Client: Which surface of nitrogen regulatory protein P-II, from the Terrabacteria group, does this 70-residue minibinder cover?
Target sequence: MKLMVFILNKVEVLEDLLREFNTAGIHGATILTSTGMARALHGNDEESPLFGSLRALLDPGREENRTLLLVLRDEQVHAAVSVIQGVVGDLNKPDTGIVFTLPIDLVEGVRK
Starting binder: SAEMTIENFFNVAEEDVDAAIAQSKAIAAVLFAELGFDDPDDETVFSVTREYLPDGRVFLHVRQRRVRRN

Co-folded model of the target and the binder:
Amino acid sequence: MKLMVFILNKVEVLEDLLREFNTAGIHGATILTSTGMARALHGNDEESPLFGSLRALLDPGREENRTLLLVLRDEQVHAAVSVIQGVVGDLNKPDTGIVFTLPIDLVEGVRK
Amino acid sequence: SAEMTIENFFNVAEEDVDAAIAQSKAIAAVLFAELGFDDPDDETVFSVTREYLPDGRVFLHVRQRRVRRN
Repeated sequence: MKLMVFILNKVEVLEDLLREFNTAGIHGATILTSTGMARALHGNDEESPLFGSLRALLDPGREENRTLLLVLRDEQVHAAVSVIQGVVGDLNKPDTGIVFTLPIDLVEGVRK
Repeated sequence: SAEMTIENFFNVAEEDVDAAIAQSKAIAAVLFAELGFDDPDDETVFSVTREYLPDGRVFLHVRQRRVRRN
């Protein structure tokens, strides 16, 4: 299993993205939305490497973004990236967002 | 004030809705703790929306919003 993290800057395409994920067989997503995060992130020097990077990517100075968290089977990762690129375009462009995956050591409570 | 909203979207069989709601609560609890929204005095707003799909499945939206006060 992989955890995919996608920081979406163009929030207006979120509904299209979720619809296309479902069409591709990706049926679960967690979305983070925050306001005033900078005041809520007390002690950034104590952050874990994973969530420390997530907190930095949640920029409180930008008007809107969304952080999508997807728990994927290994064979779904390429399909998820393809959906993202189809909806938002070239991920290397500055106004699209950032996507990466991490291996998950243990997953409980996910029904296949 | 600061606030964090965590939304979980699922497409599941109707029989799995309760399990998906429980999973979304577990996911949100971990994320709130890691992101500094773990004060027991923080207000939490919880809502669930169901849309029944033509194939008999449920598109489920679980929303949890926590507001840090003062």

Consultant: Mainly the target's stretch from H27 to T35, which pairs backbone to backbone with the binder's first strand. The binder's first helix lies alongside, reaching the target's L69 and R111. All structures and outcomes here are computed, not measured.

Client: Would mutating the binder from N to L at position 8 and E to D at position 34 mature affinity?

Consultant: No, predicted affinity erodes. The binder's N8 hydrogen-bonds to the target's T30, which a leucine side chain cannot do. That may matter, but this design cannot be placed reliably.

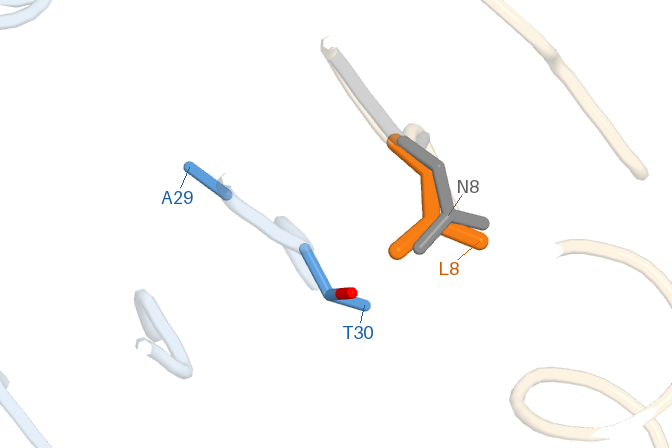
N to L at position 8, overlaid on the earlier pose near A29 and T30, with old side chains gray, new ones orange and target residues blue. Dashes in these pictures mark polar contacts in a single prediction; some don't hold up in repeat predictions, and the text doesn't count them.

Client: Do N to Y at position 8, F to S at position 10, E to N at position 34 and R to Q at position 68 strengthen binding?

Consultant: No, modelled binding weakens. The pose is uncertain. Of the replaced residues, only N8 has a firm contact, so its bond to the target's T30 is again a suspect.

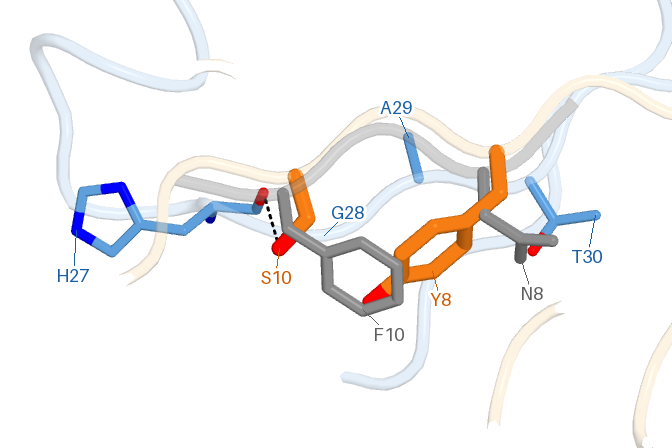
N to Y at position 8 and F to S at position 10, near target H27 to T30.

Client: M to K at position 4 with F to Y at position 9 would impair recognition. True?

Consultant: True, as predicted. M4 rests against the target's S34 and M37, and F9 against its L18 and I31. Adding a charge and a hydroxyl may disturb these largely nonpolar contacts, though no dependable pose shows how.

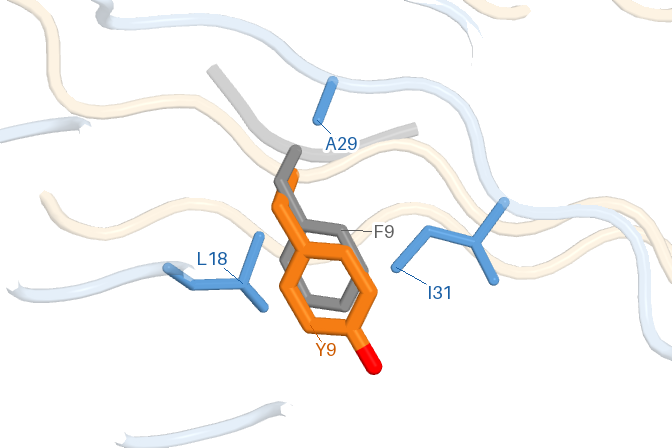
F to Y at position 9, near target L18, A29 and I31.

Client: Would one anticipate weaker binding with E to D at position 3 and D to P at position 16?

Consultant: No, better binding is predicted, making this the working design. The shorter D3 keeps the backbone pairing with the target's T35 and adds a hydrogen bond to it. Proline gives up the salt bridge to the target's R111, while the binder's N11 and E14 gain bonds to the target's N22. Neither mutation can take sole credit.

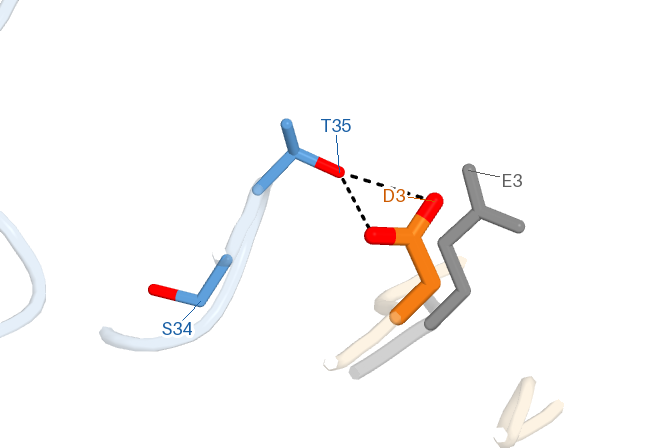
E to D at position 3, near target S34 and T35.

Client: Is binding better or worse after M to L at position 4, F to R at position 9, P to W at position 16 and F to W at position 59?

Consultant: Better, by prediction, and all four carry forward. R9 lies along the target's L18 and I31 and forms a salt bridge with its E15, a plausible fit for a long side chain with a charged tip. Position 4 shifts from the target's M37 to L32, W59 stays against N22, and W16 makes no lasting contact. Their contributions cannot be separated.

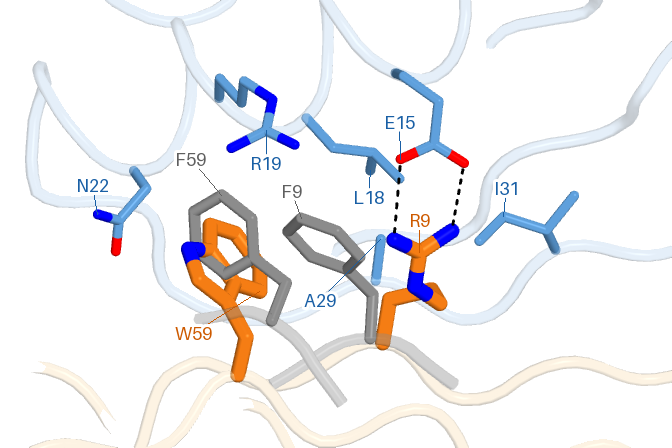
F to R at position 9 and F to W at position 59, near target E15, L18, R19, N22 and I31.

Client: Would E to T at position 7 count as affinity-maturing?

Consultant: No, computed affinity falls. Threonine keeps the backbone bond to the target's I31 but loses glutamate's packing against it, and the binder's L4 slips off the target's L32. Side-chain reach may matter even where the backbone does the pairing.

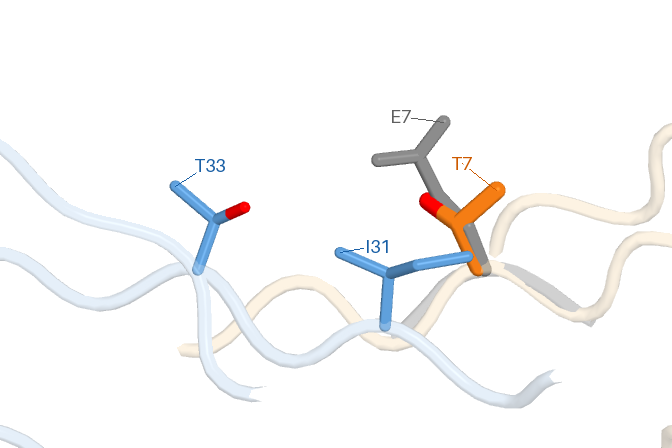
E to T at position 7, near target I31 and T33.

Client: Do N to Y at position 8, N to Y at position 11, I to T at position 27 and L to V at position 35 tighten binding?

Consultant: No, predicted binding is far weaker. No trustworthy pose emerges. At risk are N8's bond to the target's T30, N11's contact with N22, and L35's fit against the hydrophobic F51, L54 and L58, which the shorter valine may not reach.

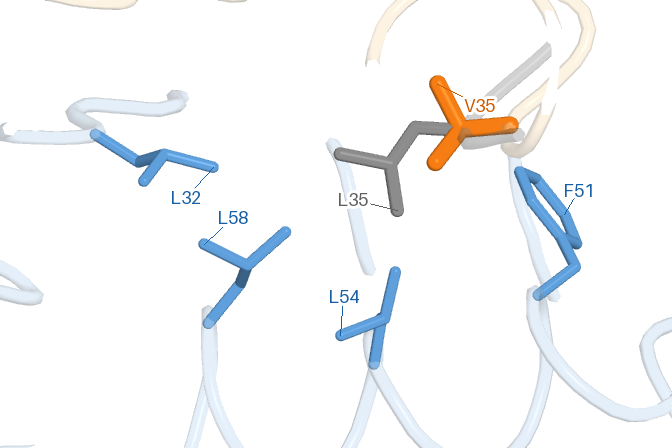
L to V at position 35, overlaid on the earlier pose near target L32, F51, L54 and L58.

Client: A to L at position 2 would impair recognition. True?

Consultant: Not true; modelled recognition holds steady, and alanine stays. Leucine reaches beyond the target's G36 to M37 and L50, but the binder's L4 and F37 lose their packing, perhaps cancelling the gain.

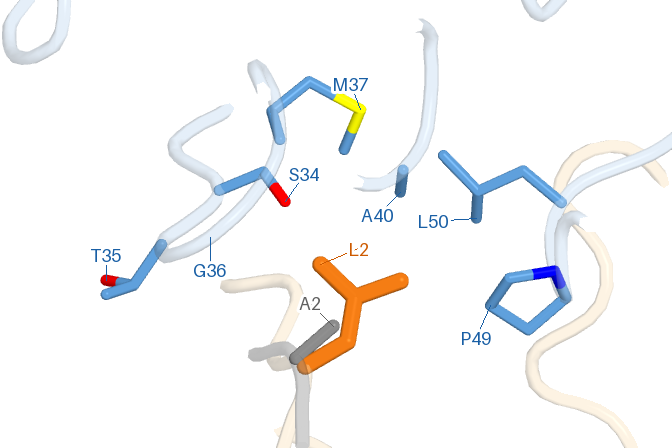
A to L at position 2, near target G36, M37 and L50.

Client: Should one expect weaker binding from E to R at position 7 with F to H at position 10?

Consultant: Yes, much weaker binding is expected. E7 lies against the target's I31 and F10 against its G28. Reversing a charge and altering a ring could unsettle the strand pairing, but the pose is too doubtful to tell.

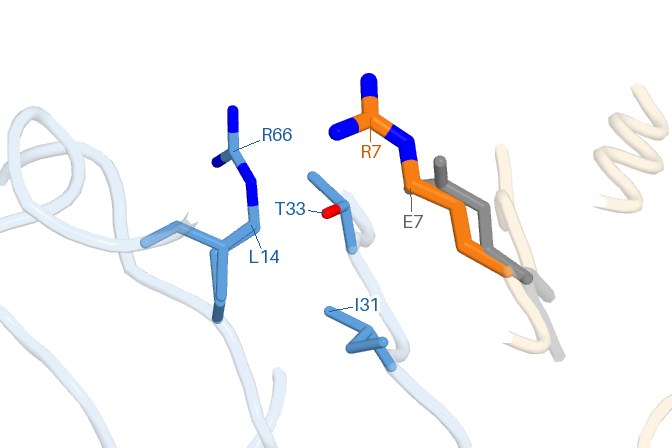
E to R at position 7, near target L14, I31, T33 and R66.

Client: Better or worse after E to G at position 7 and E to K at position 34?

Consultant: Far worse, the model suggests. The binder finds no settled position. Glycine removes the side chain touching the target's I31 and may loosen the strand, while lysine reverses the charge beside its L50.

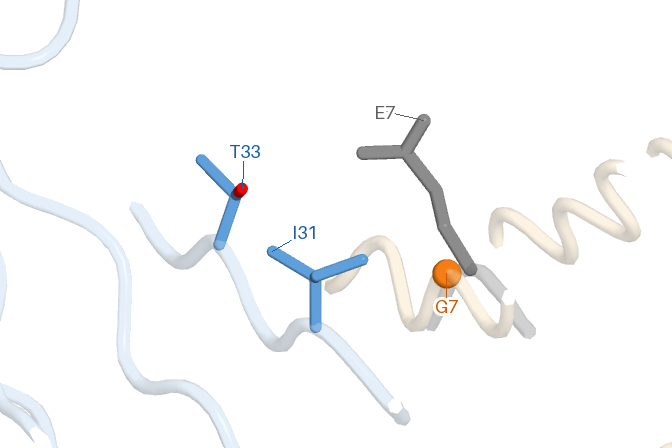
E to G at position 7, overlaid on the earlier pose near target I31 and T33.

Client: Would L to F at position 4 with Q to M at position 23 mature affinity?

Consultant: No, predicted affinity drops sharply. Phenylalanine may be too bulky for L4's place against the target's L32, whereas Q23 only grazes its G109. With the pose unresolved, that remains a guess.

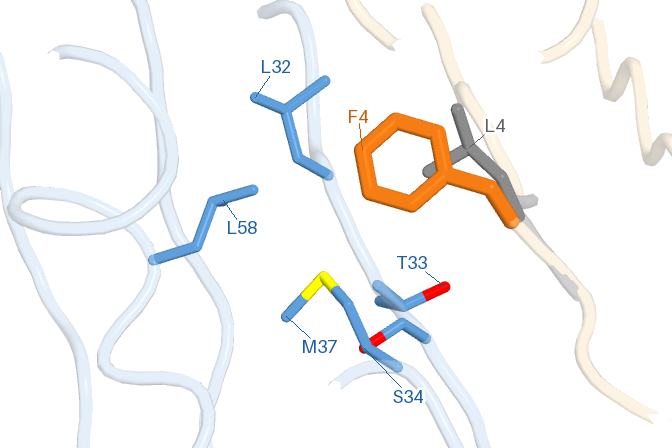
L to F at position 4, near target L32, S34 and M37.

Client: Does stronger binding follow D to E at position 3, T to S at position 5, R to Y at position 9 and E to R at position 34?

Consultant: No, computed binding weakens greatly. Tyrosine cannot make R9's salt bridge to the target's E15, and lengthening D3 may disrupt its bonds to S34 and T35. No reliable pose singles out a cause.

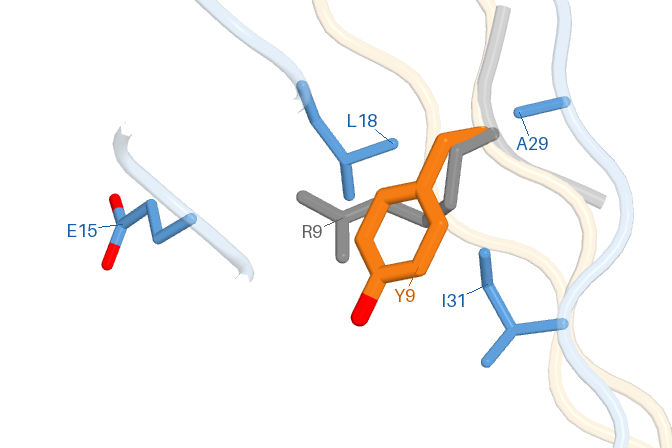
R to Y at position 9, near target E15, L18 and I31.

Client: R to Q at position 9 with Q to H at position 23 would impair recognition. True?

Consultant: True, and severely in the prediction. Glutamine is shorter than arginine and lacks the charge that pairs with the target's E15. That is a plausible cause, though the pose is uncertain and histidine may contribute.

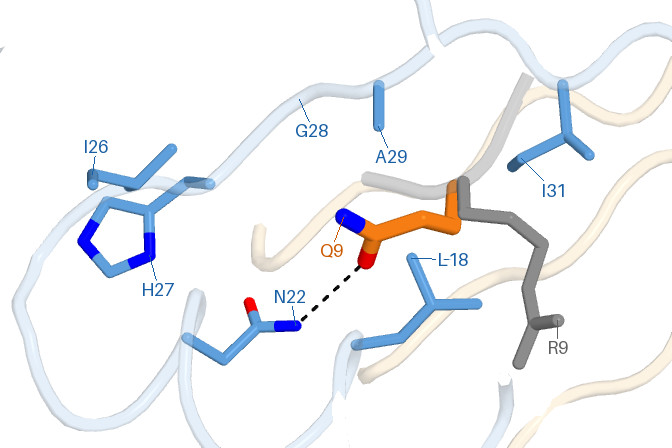
R to Q at position 9, near target L18, N22, A29 and I31.

Client: Would one anticipate weaker binding with F to E at position 10?

Consultant: No, better binding is predicted, so this becomes the working design. Glutamate keeps the contact with the target's G28 and adds a salt bridge to its R111, which the binder's Q23 now also hydrogen-bonds. Charge complementarity probably explains the gain.

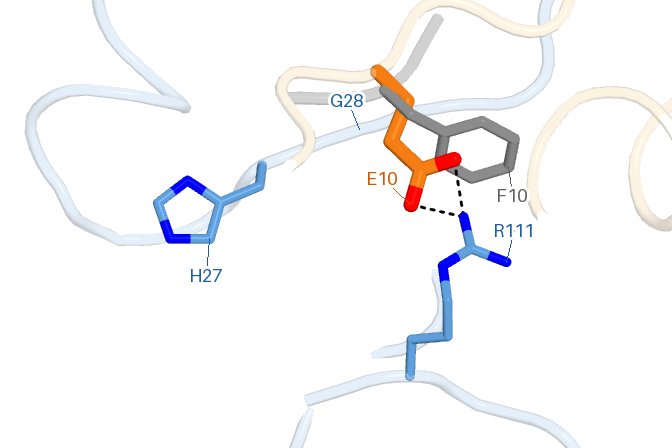
F to E at position 10, near target H27, G28 and R111.

Client: Better or worse after E to G at position 34?

Consultant: Better, as modelled, and it carries forward. Glutamate only brushes the target's L50. With glycine, the backbone hydrogen-bonds to the target's R55, and the binder's L35 gains contact with F51. Removing the side chain may let the helix settle closer.

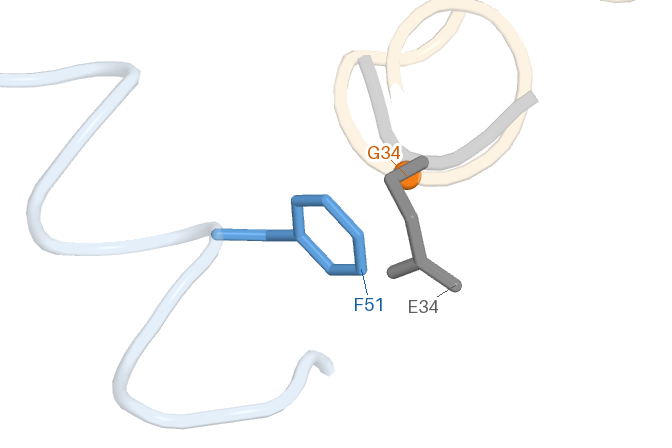
E to G at position 34, near target F51.

Client: Would D to A at position 3, Q to E at position 23, L to F at position 31 and F to W at position 37 mature affinity?

Consultant: No, predicted affinity erodes badly. Some contacts look attractive: E23 forms a salt bridge with the target's R111, F31 meets its L32, F51, L54 and L69, and W37 trades M37 for L41. But bonds to the target's S34, T35 and G109 are lost, as is packing on L58, and those losses may outweigh the additions.

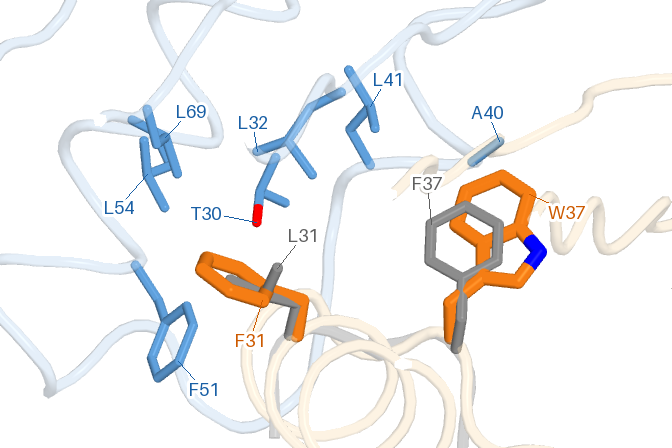
L to F at position 31 and F to W at position 37, near target L32, L41, F51, L54 and L69.

Client: Do L to F at position 4 and E to N at position 10 strengthen binding?

Consultant: No, computed binding is far weaker. F4 moves from the target's L32 to S34, and neutral N10 loses the R111 salt bridge. The binder's G34 and L35 also disengage from the target's R55. Either mutation could be responsible.

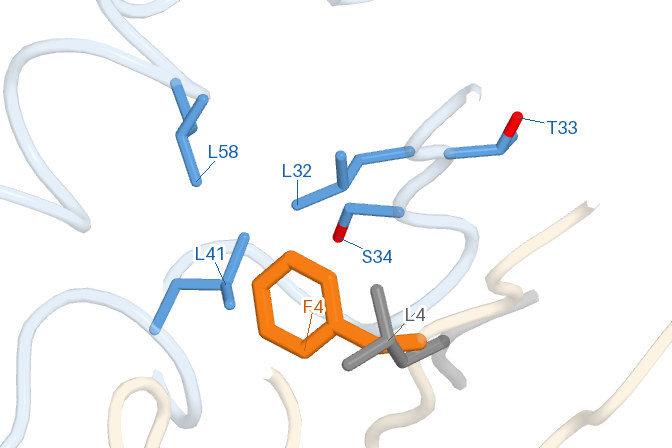
L to F at position 4, near target L32, T33 and S34.

Client: Which design is best overall?

Consultant: The one that gains glycine at position 34. It is predicted to bind far better than the start, with a confidently modelled interface.
Final binder: SADLTIENRENVAEEWVDAAIAQSKAIAAVLFAGLGFDDPDDETVFSVTREYLPDGRVWLHVRQRRVRRN

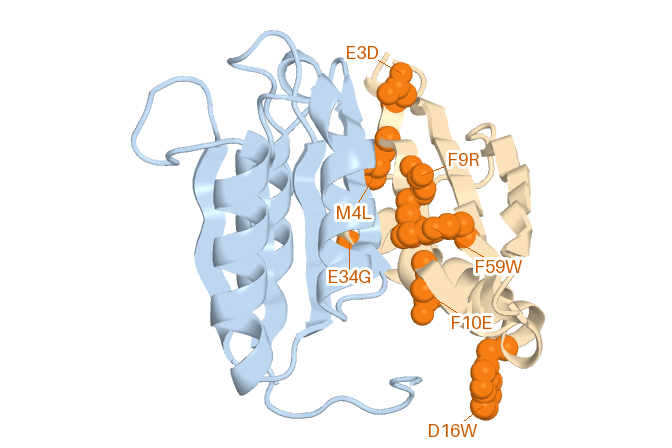
The final complex, with the target pale blue, the binder pale orange and side chains that differ from the start as orange spheres.

Client: What does this target want from a binder?

Consultant: The predictions favor a strand paired along the target's H27 to T35. On that strand, they favor a short hydrogen-bonding D3 for S34 and T35, an aliphatic L4 for L32, glutamate at position 7 beside I31, and a polar N8 for T30. Opposite charges meet where R9 reaches the target's E15 and E10 its R111. On the binder's helix, they favor glycine at position 34 near the target's R55, and leucine at position 35 against its F51, L54 and L58.

They disfavor threonine at position 7. Designs with phenylalanine at position 4, arginine or glycine at 7, leucine or tyrosine at 8, or tyrosine or glutamine at 9 also fare worse, though always alongside other mutations. Extra hydrophobic contact alone brings no predicted gain when existing contacts give way.